# Mutating a minibinder against a Cicadellinae transposase domain protein

The target is the ISXO2-like transposase domain-containing protein from Cicadellinae.

Target sequence: MCLMCDMGLIESLRLDRDWIVEFLVEHGVFNSEINCRRCGSQLPLDKNKLMYRCHRYISIRKQKKKRCGIQLSAKVDTVFKNSHIDLVIWWRFITVFLHLRPPRTNLIMEELGVAALTISQCSKIIREVLIHSCFSNSEQVGGDSKYVEAVEAVLDKSRTEQMADTYQLALSCVEIESGKSFFVVIENPEPANLIAVFREWILPNTFVVTDSNTIYSCLDDKQFLEFTSQQAINFVKPKMMKQYNKSIERTWREVRLAVPSSTSFGSNIAGFLAEYQFKRKYERLQRLHHFFKAAGDMFKNDFKQESGSMES

Starting binder: SRRRKIEGLQSFIRRLEELIEDPAVLEALEELSRAVDRLEEGGSEDDLRKAFRRFYEAQRRVDDDDD

Backbone model:
Amino acid sequence: MCLMCDMGLIESLRLDRDWIVEFLVEHGVFNSEINCRRCGSQLPLDKNKLMYRCHRYISIRKQKKKRCGIQLSAKVDTVFKNSHIDLVIWWRFITVFLHLRPPRTNLIMEELGVAALTISQCSKIIREVLIHSCFSNSEQVGGDSKYVEAVEAVLDKSRTEQMADTYQLALSCVEIESGKSFFVVIENPEPANLIAVFREWILPNTFVVTDSNTIYSCLDDKQFLEFTSQQAINFVKPKMMKQYNKSIERTWREVRLAVPSSTSFGSNIAGFLAEYQFKRKYERLQRLHHFFKAAGDMFKNDFKQESGSMES
Amino acid sequence: SRRRKIEGLQSFIRRLEELIEDPAVLEALEELSRAVDRLEEGGSEDDLRKAFRRFYEAQRRVDDDDD
């Protein structure tokens, strides 16, 4: 780990603006320089104003001199876009969010002086970065008799149809020892669709620890059972395991408490599961590092949002 | 191959026996172990499938009883 990144809660809250700007540059949130599109000059970041400004004059023999004149805010393509919140306050908000579990809203309001509506809006942006991190860092898990923890959250089940069985499922799988993980959304989680996910993301010879009702219902399906047995992908509920996996059982209880039971707020449920997976994957001292790397990668494409897609 | 599949299943069952405490689930796992042994001797895949089903059903029943 880089020395810049290995910080506890108190240390992180005490950092000054200049240090925070350097950290954000190092992690790809702010570019240290850009190329001017019009004149080609390299434009360094003005760290005090968080801007890029081109001072180049186009040399013309005529009376009128032409300036390139481009000015660009460094915040535009970042997690800080369209924000009236001071950079240090935003940093402290993210620090508290990543280090503490819910409930934390009252603490943030009282300590940072941020209104409840602003907290809701900022938390949504943070969860979007967490979802992006989980998708972007997805890799195959398991193999060699390794344990994989699988956790699910039901997303939107009432938007476009009248049947209760048609819904989206967010699935988070974390390999316990290595922290390798994947995060996927499954449309209509029928056995064939779960087979496709497991074939892509879970290596043969894997113990899957899960209390997922969806997965256990799929085990009634002949094709799913045959596929998983042939791959030696086998399932155990957390409560069936000896004390070695006691932390896994506590984690399942915490996910059930943290993920809203009401499906009427389905748009936020994937974000809660992503927060769980991110915090499961990264120890507290590493979370700011991995969060801002993901933020840098994610928000580089915000100007391209009109042309089609986020990074994926 | 069929041999490699059986060896993998035997290894899996051995490891599960070390991890599981519940007597009803262990009984179902023992039945699964016997189905794997019969498959090695030319038994049917259908019997293996049924033993897996009973193993997972046993886990669900214990879970439901604790609710």

All structures and binding outcomes here are computed predictions, not measurements.

## Contacts along helices 1 and 3

The first variant changes L to P at position 19, E to A at 21, Y to H at 56 and D to E at 63. Binder L19 and E21 contact target K242, Y56 nestles among target Y216, L219, L225 and F235, and D63 pairs with target K237 and K239. These mutations are expected to weaken the complex. No reliable pose emerges, perhaps because histidine fills less of the hydrophobic site and proline constrains the backbone.

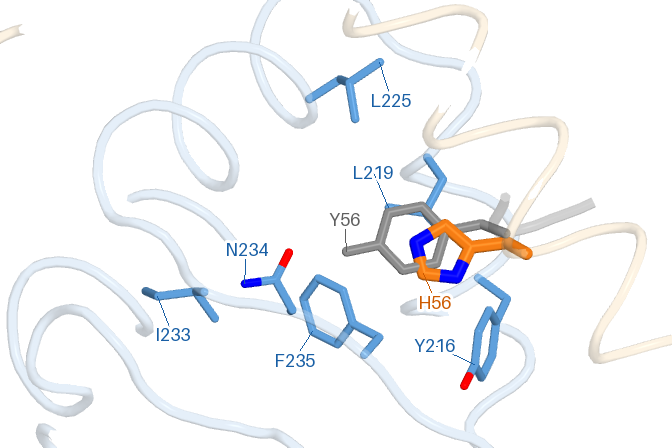
Y to H at position 56 near target Y216, L225 and F235, with the old side chain gray, the new orange and target residues blue. Here and below, any dashes link polar atoms that lie close in one sampled model; a bond that most other predictions lack is treated as absent in the text.

Next come L to Y at position 9, L to M at 19 and D to A at 66. The old residues respectively graze target S229, touch Y147 and K242, and pair with K239. My guess is that binding stays about the same. Y9 hydrogen-bonds to the target's S229 backbone and M19 meets target M241, possibly offsetting losses such as the K239 salt bridge.

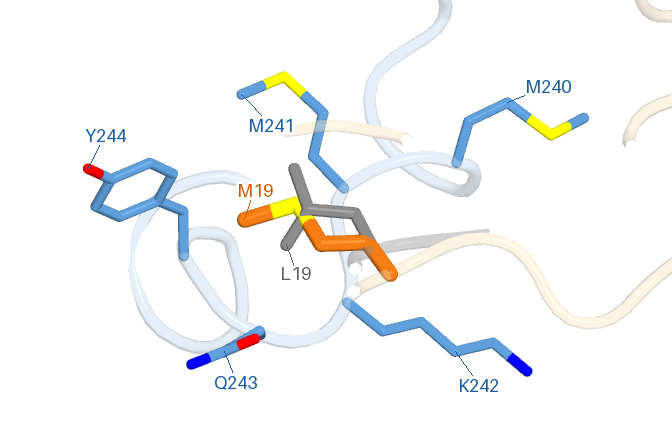
L to M at position 19 beside target M240 through Y244, with the old binder laid onto the new pose.

Another variant makes R to E at position 53, D to L at 63 and D to P at 66. R53 forms a salt bridge with target D220, and both aspartates do so with target K239. In this variant, the predicted interaction is weakened. Its placement is uncertain, plausibly because complementary charges disappear.

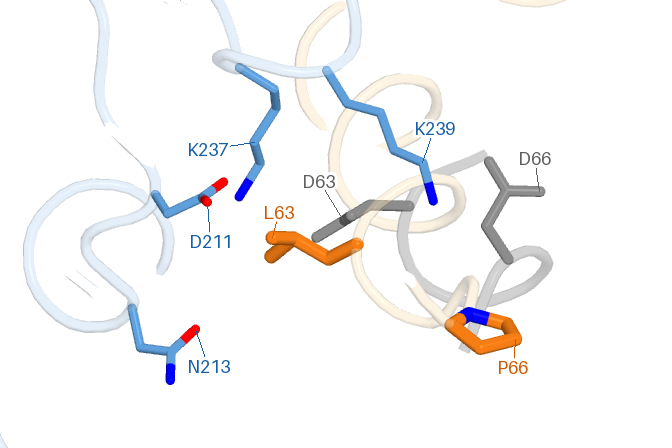
D to L at position 63 and D to P at 66 near target K237 and K239.

Now take F to I at position 12, E to S at 18, F to Y at 55 and Y to F at 56. F12 rests on target F207, E18 bonds to K242, F55 brushes F235 and Y56 hydrogen-bonds to N234. Once these are introduced, the modelled interaction weakens. Without a dependable pose, the lost tyrosine hydroxyl is only one suspect.

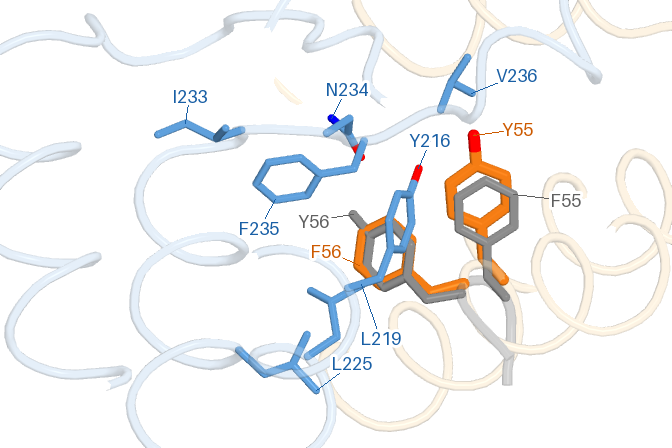
Y to F at position 56 and F to Y at 55 near target N234 and F235.

## Helix 3 and the surrounding contacts

Consider R to V at position 49 alone. The arginine touches target L225 and lies near the similarly charged K222. This mutation is expected to strengthen the complex greatly, and the variant becomes the working design. V49 sits against target L225 and E226, while binder K5 gains Q230 and L16 gains V236. Relieving repulsion in this pose may let both helices settle more favorably.

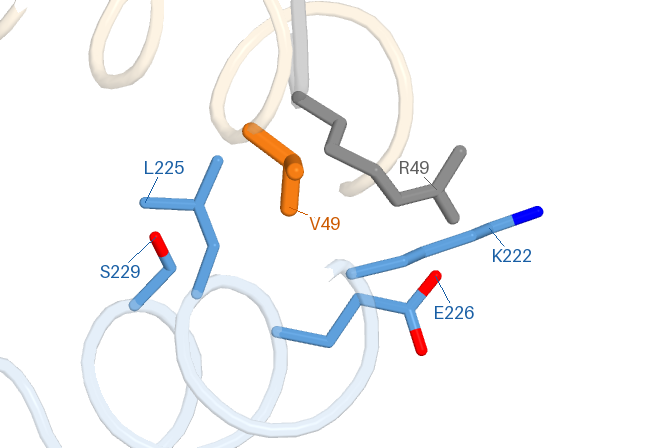
R to V at position 49 near target K222, L225 and E226.

The following variant has Y to D at position 56, Q to M at 59 and R to S at 60. All the original residues contact target Y216, with Q59 also hydrogen-bonding to the target backbone and R60 pairing with D220. My guess is that binding weakens sharply. No credible pose results; putting a charge among hydrophobic side chains is probably costly.

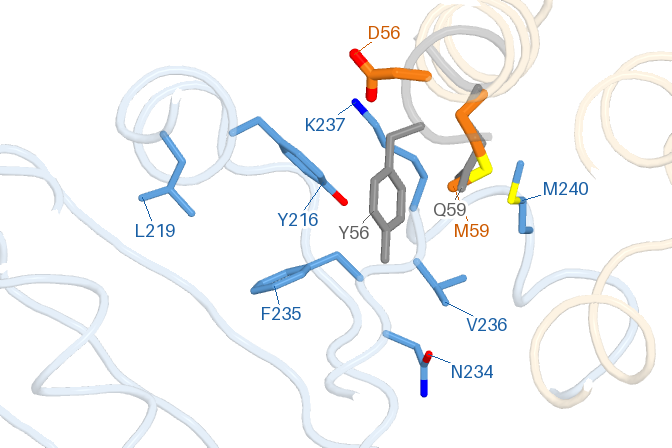
Q to M at position 59 and Y to D at 56 near target Y216, F235 and K237.

Next are F to I at position 12, V to N at 49, Y to I at 56 and D to Q at 63. These sites meet target F207, L225, Y216 and K237, respectively. Here the predicted interaction is much weakened. The binder cannot be placed reliably, perhaps because it loses aromatic packing and charge pairing together.

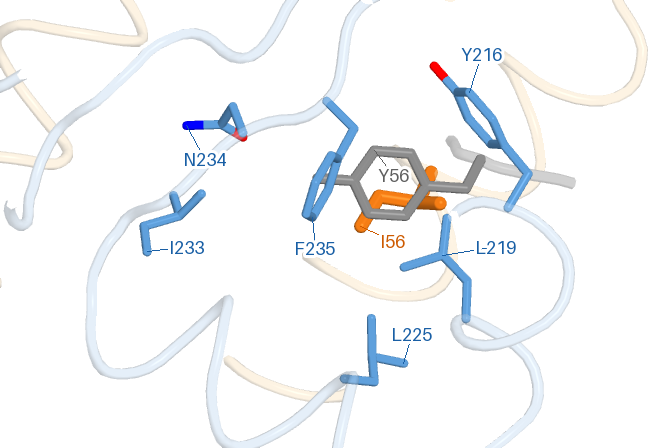
Y to I at position 56 among target Y216, L219, L225 and F235.

## The end of helix 1

Take L to Y at position 19, where leucine now lies against target M241 and Q243. Once it is introduced, the modelled interaction persists largely unaltered. Y19 touches target M241 and Y244, while binder I20 loses target M240. The site appears to accommodate a ring without rewarding it.

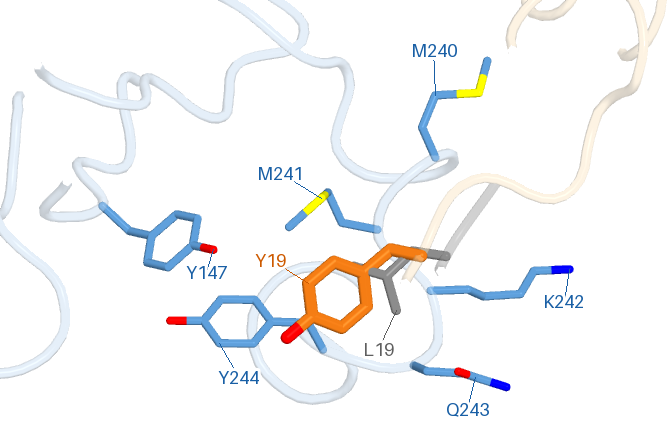
L to Y at position 19 near target M241, Q243 and Y244.

## The central face of both helices

This variant combines G to N at position 8, V to A at 49, R to I at 60 and V to A at 62. G8 skims target S145, V49 touches L225, R60 pairs with D220 and V62 meets M240. The set is expected to weaken the complex greatly. No trustworthy pose remains, and the lost D220 salt bridge is one possible cause.

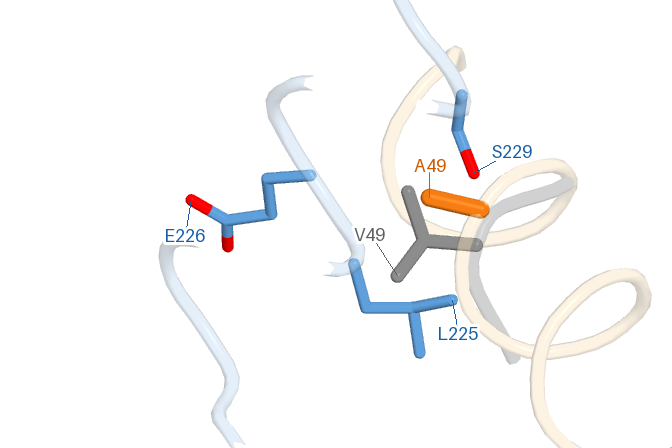
V to A at position 49 near target L225 and E226, with the variant laid onto the earlier pose.

Then come F to I at position 12, R to E at 60, V to A at 62 and D to M at 63. The old residues engage target F207, D220, M240 and K237, respectively. My guess is that binding weakens severely. The pose is unresolved, but E60 would bring a negative charge toward target D220.

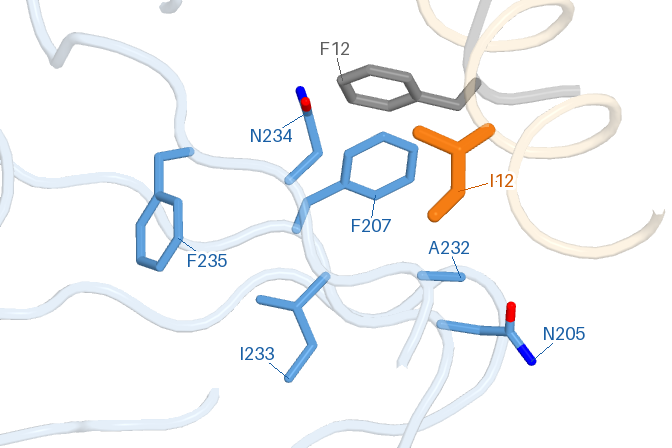
F to I at position 12 near target F207 and N234.

Now consider R to K at position 4, R to F at 15, F to P at 52 and R to K at 60. R4 grazes target D144, R15 hydrogen-bonds to Y147, F52 rests on S229 and N234, and R60 pairs with D220. In this variant, the predicted interaction is greatly weakened. No convincing pose appears, possibly because proline disrupts helix 3.

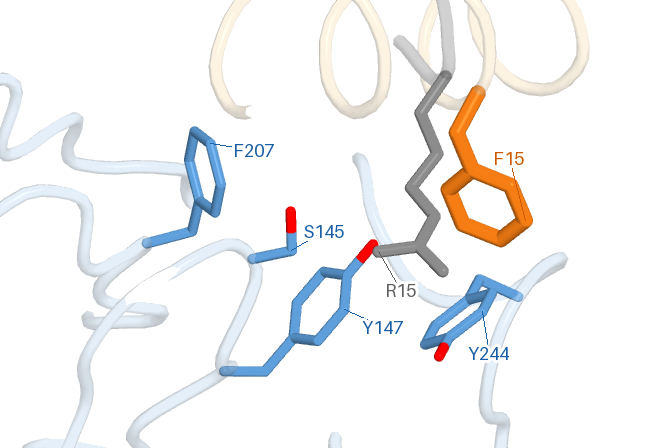
R to F at position 15 near target Y147 and F207.

## Helix 1, its loop and neighboring sites

Next are K to E at position 5, F to L at 12 and E to Q at 21. K5 bonds to the target's S229 backbone, F12 lies on F207 and N234, and E21 pairs with K242. Once these are introduced, the modelled interaction weakens. L12 and Q21 both reach additional target residues, but the K5 hydrogen bond and E21 salt bridge vanish. Broader contact need not mean a better fit.

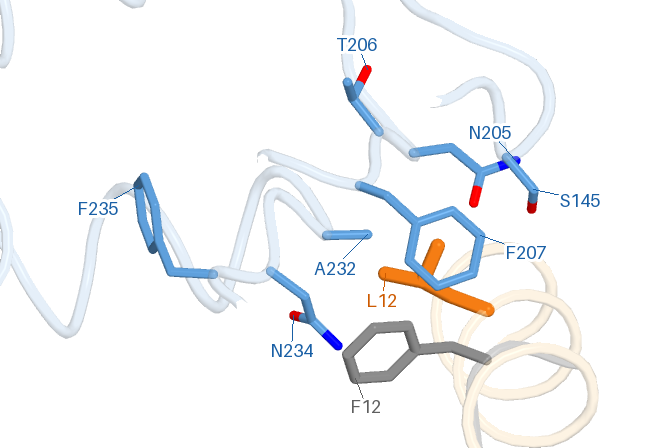
F to L at position 12 near target F207, A232 and N234.

Another variant makes L to E at position 9, V to I at 49, R to Q at 53 and F to W at 55. L9 brushes target A232, V49 and R53 touch L225, and F55 skims F235. These mutations are expected to weaken the complex greatly. There is no reliable pose, and the modest original contacts do not explain the drop.

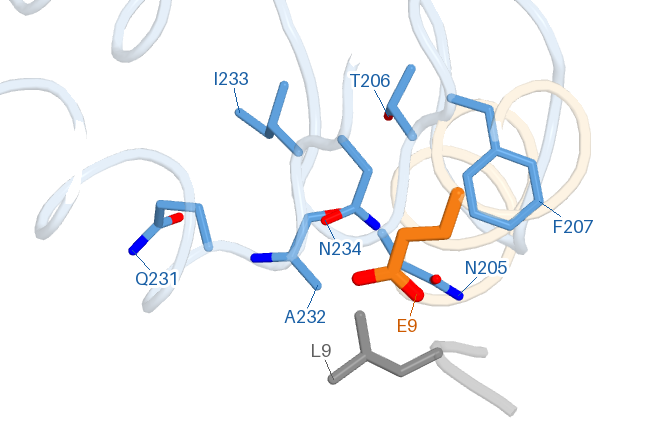
L to E at position 9 near target A232 and N234, with the variant laid onto the earlier pose.

Now take K to R at position 5, E to K at 21, F to L at 52 and V to A at 62. These sites contact target S229, K242, N234 and M240, respectively. My guess is that binding strengthens, so this becomes the working design. R5 hydrogen-bonds to both the backbone and side chain of target S229, while the other mutated sites lose contact. Arginine's branched donor group may help, though its effect is not isolated.

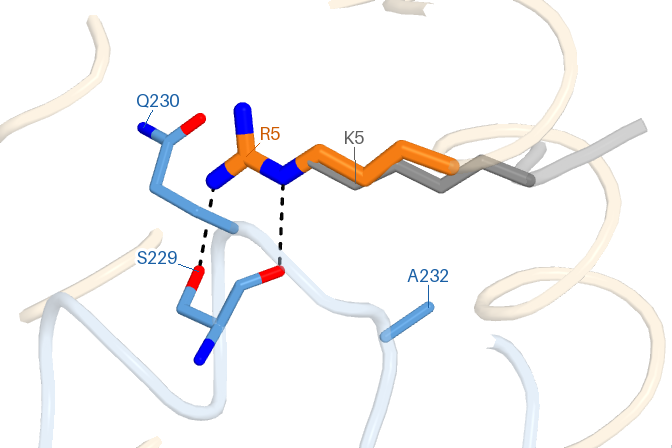
K to R at position 5 beside target S229 and Q230.

## Positions facing target F207 and M241

This variant has R to F at position 15, L to R at 19 and V to R at 49. R15 touches target S145 and F207, L19 meets M241 and Y244, and V49 meets L225 and E226. Here the predicted interaction is strengthened, giving a new working design. F15 lies against target Y147 and F207, and R19 makes a backbone hydrogen bond with K242. Aromatic packing may contribute. The restored R49 touches target E226 with no evident K222 repulsion, suggesting that its earlier cost depends on context.

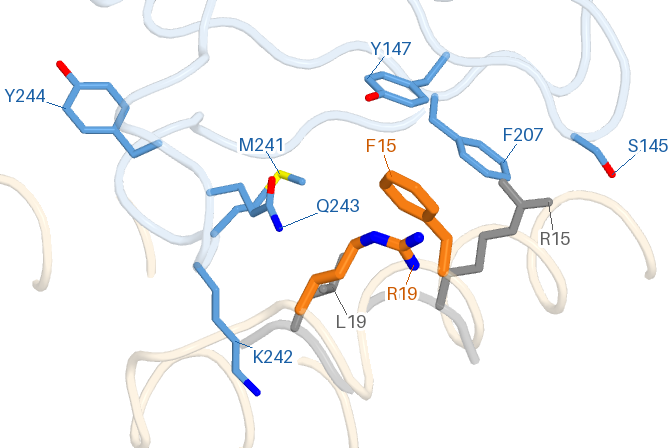
L to R at position 19 and R to F at 15 near target Y147, F207, M241 and K242.

Then come F to W at position 15, R to F at 19, K to R at 21 and F to M at 55. F15 touches target Y147 and F207, R19 and K21 contact M241 and K242, and F55 brushes F235. Once these are introduced, the modelled interaction stays about the same. W15 and F19 cover more hydrophobic surface, but the backbone hydrogen bonds at positions 19 and 21 disappear, perhaps cancelling any gain.

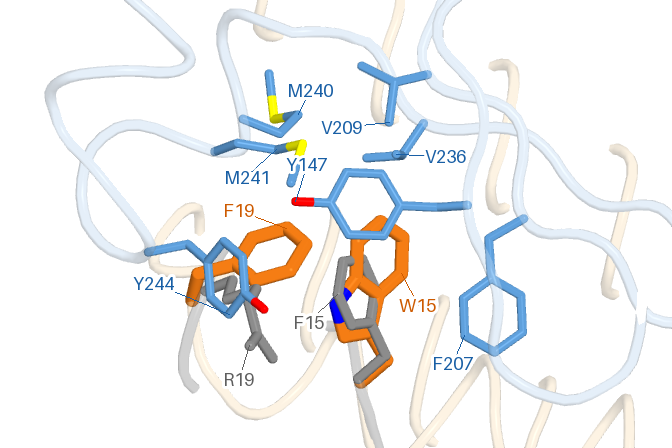
F to W at position 15 and R to F at 19 near target Y147, F207 and M241.

## What the target favors

The best design is the working design carrying F15 and R19, predicted to bind far better than the starting binder.

Final binder: SRRRRIEGLQSFIRFLEERIKDPAVLEALEELSRAVDRLEEGGSEDDLRKALRRFYEAQRRADDDDD

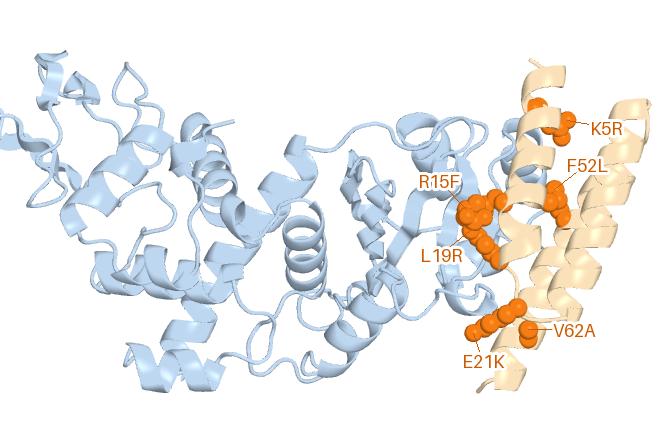
The final complex, with the target pale blue, the binder pale orange and side chains that differ from the start as orange spheres.

On binder helix 3, the predictions favor tyrosine at 56, combining hydrophobic packing with hydrogen bonding, and glutamine at 59 to bond with the target backbone. They also favor R60 opposite target D220, and D63 opposite target K237 and K239. Every variant altering these sites fares worse, though each also carries other mutations.

On helix 1, the predictions favor aromatic rings at 12 and 15 against target F207, and a hydrogen-bond donor such as arginine at 5. Position 19 accepts varied large side chains. At 49, valine gives the only isolated gain, yet arginine is compatible with the final pose. The predictions argue against helix-breaking prolines, a charge at 56 and acidic residues facing target D220.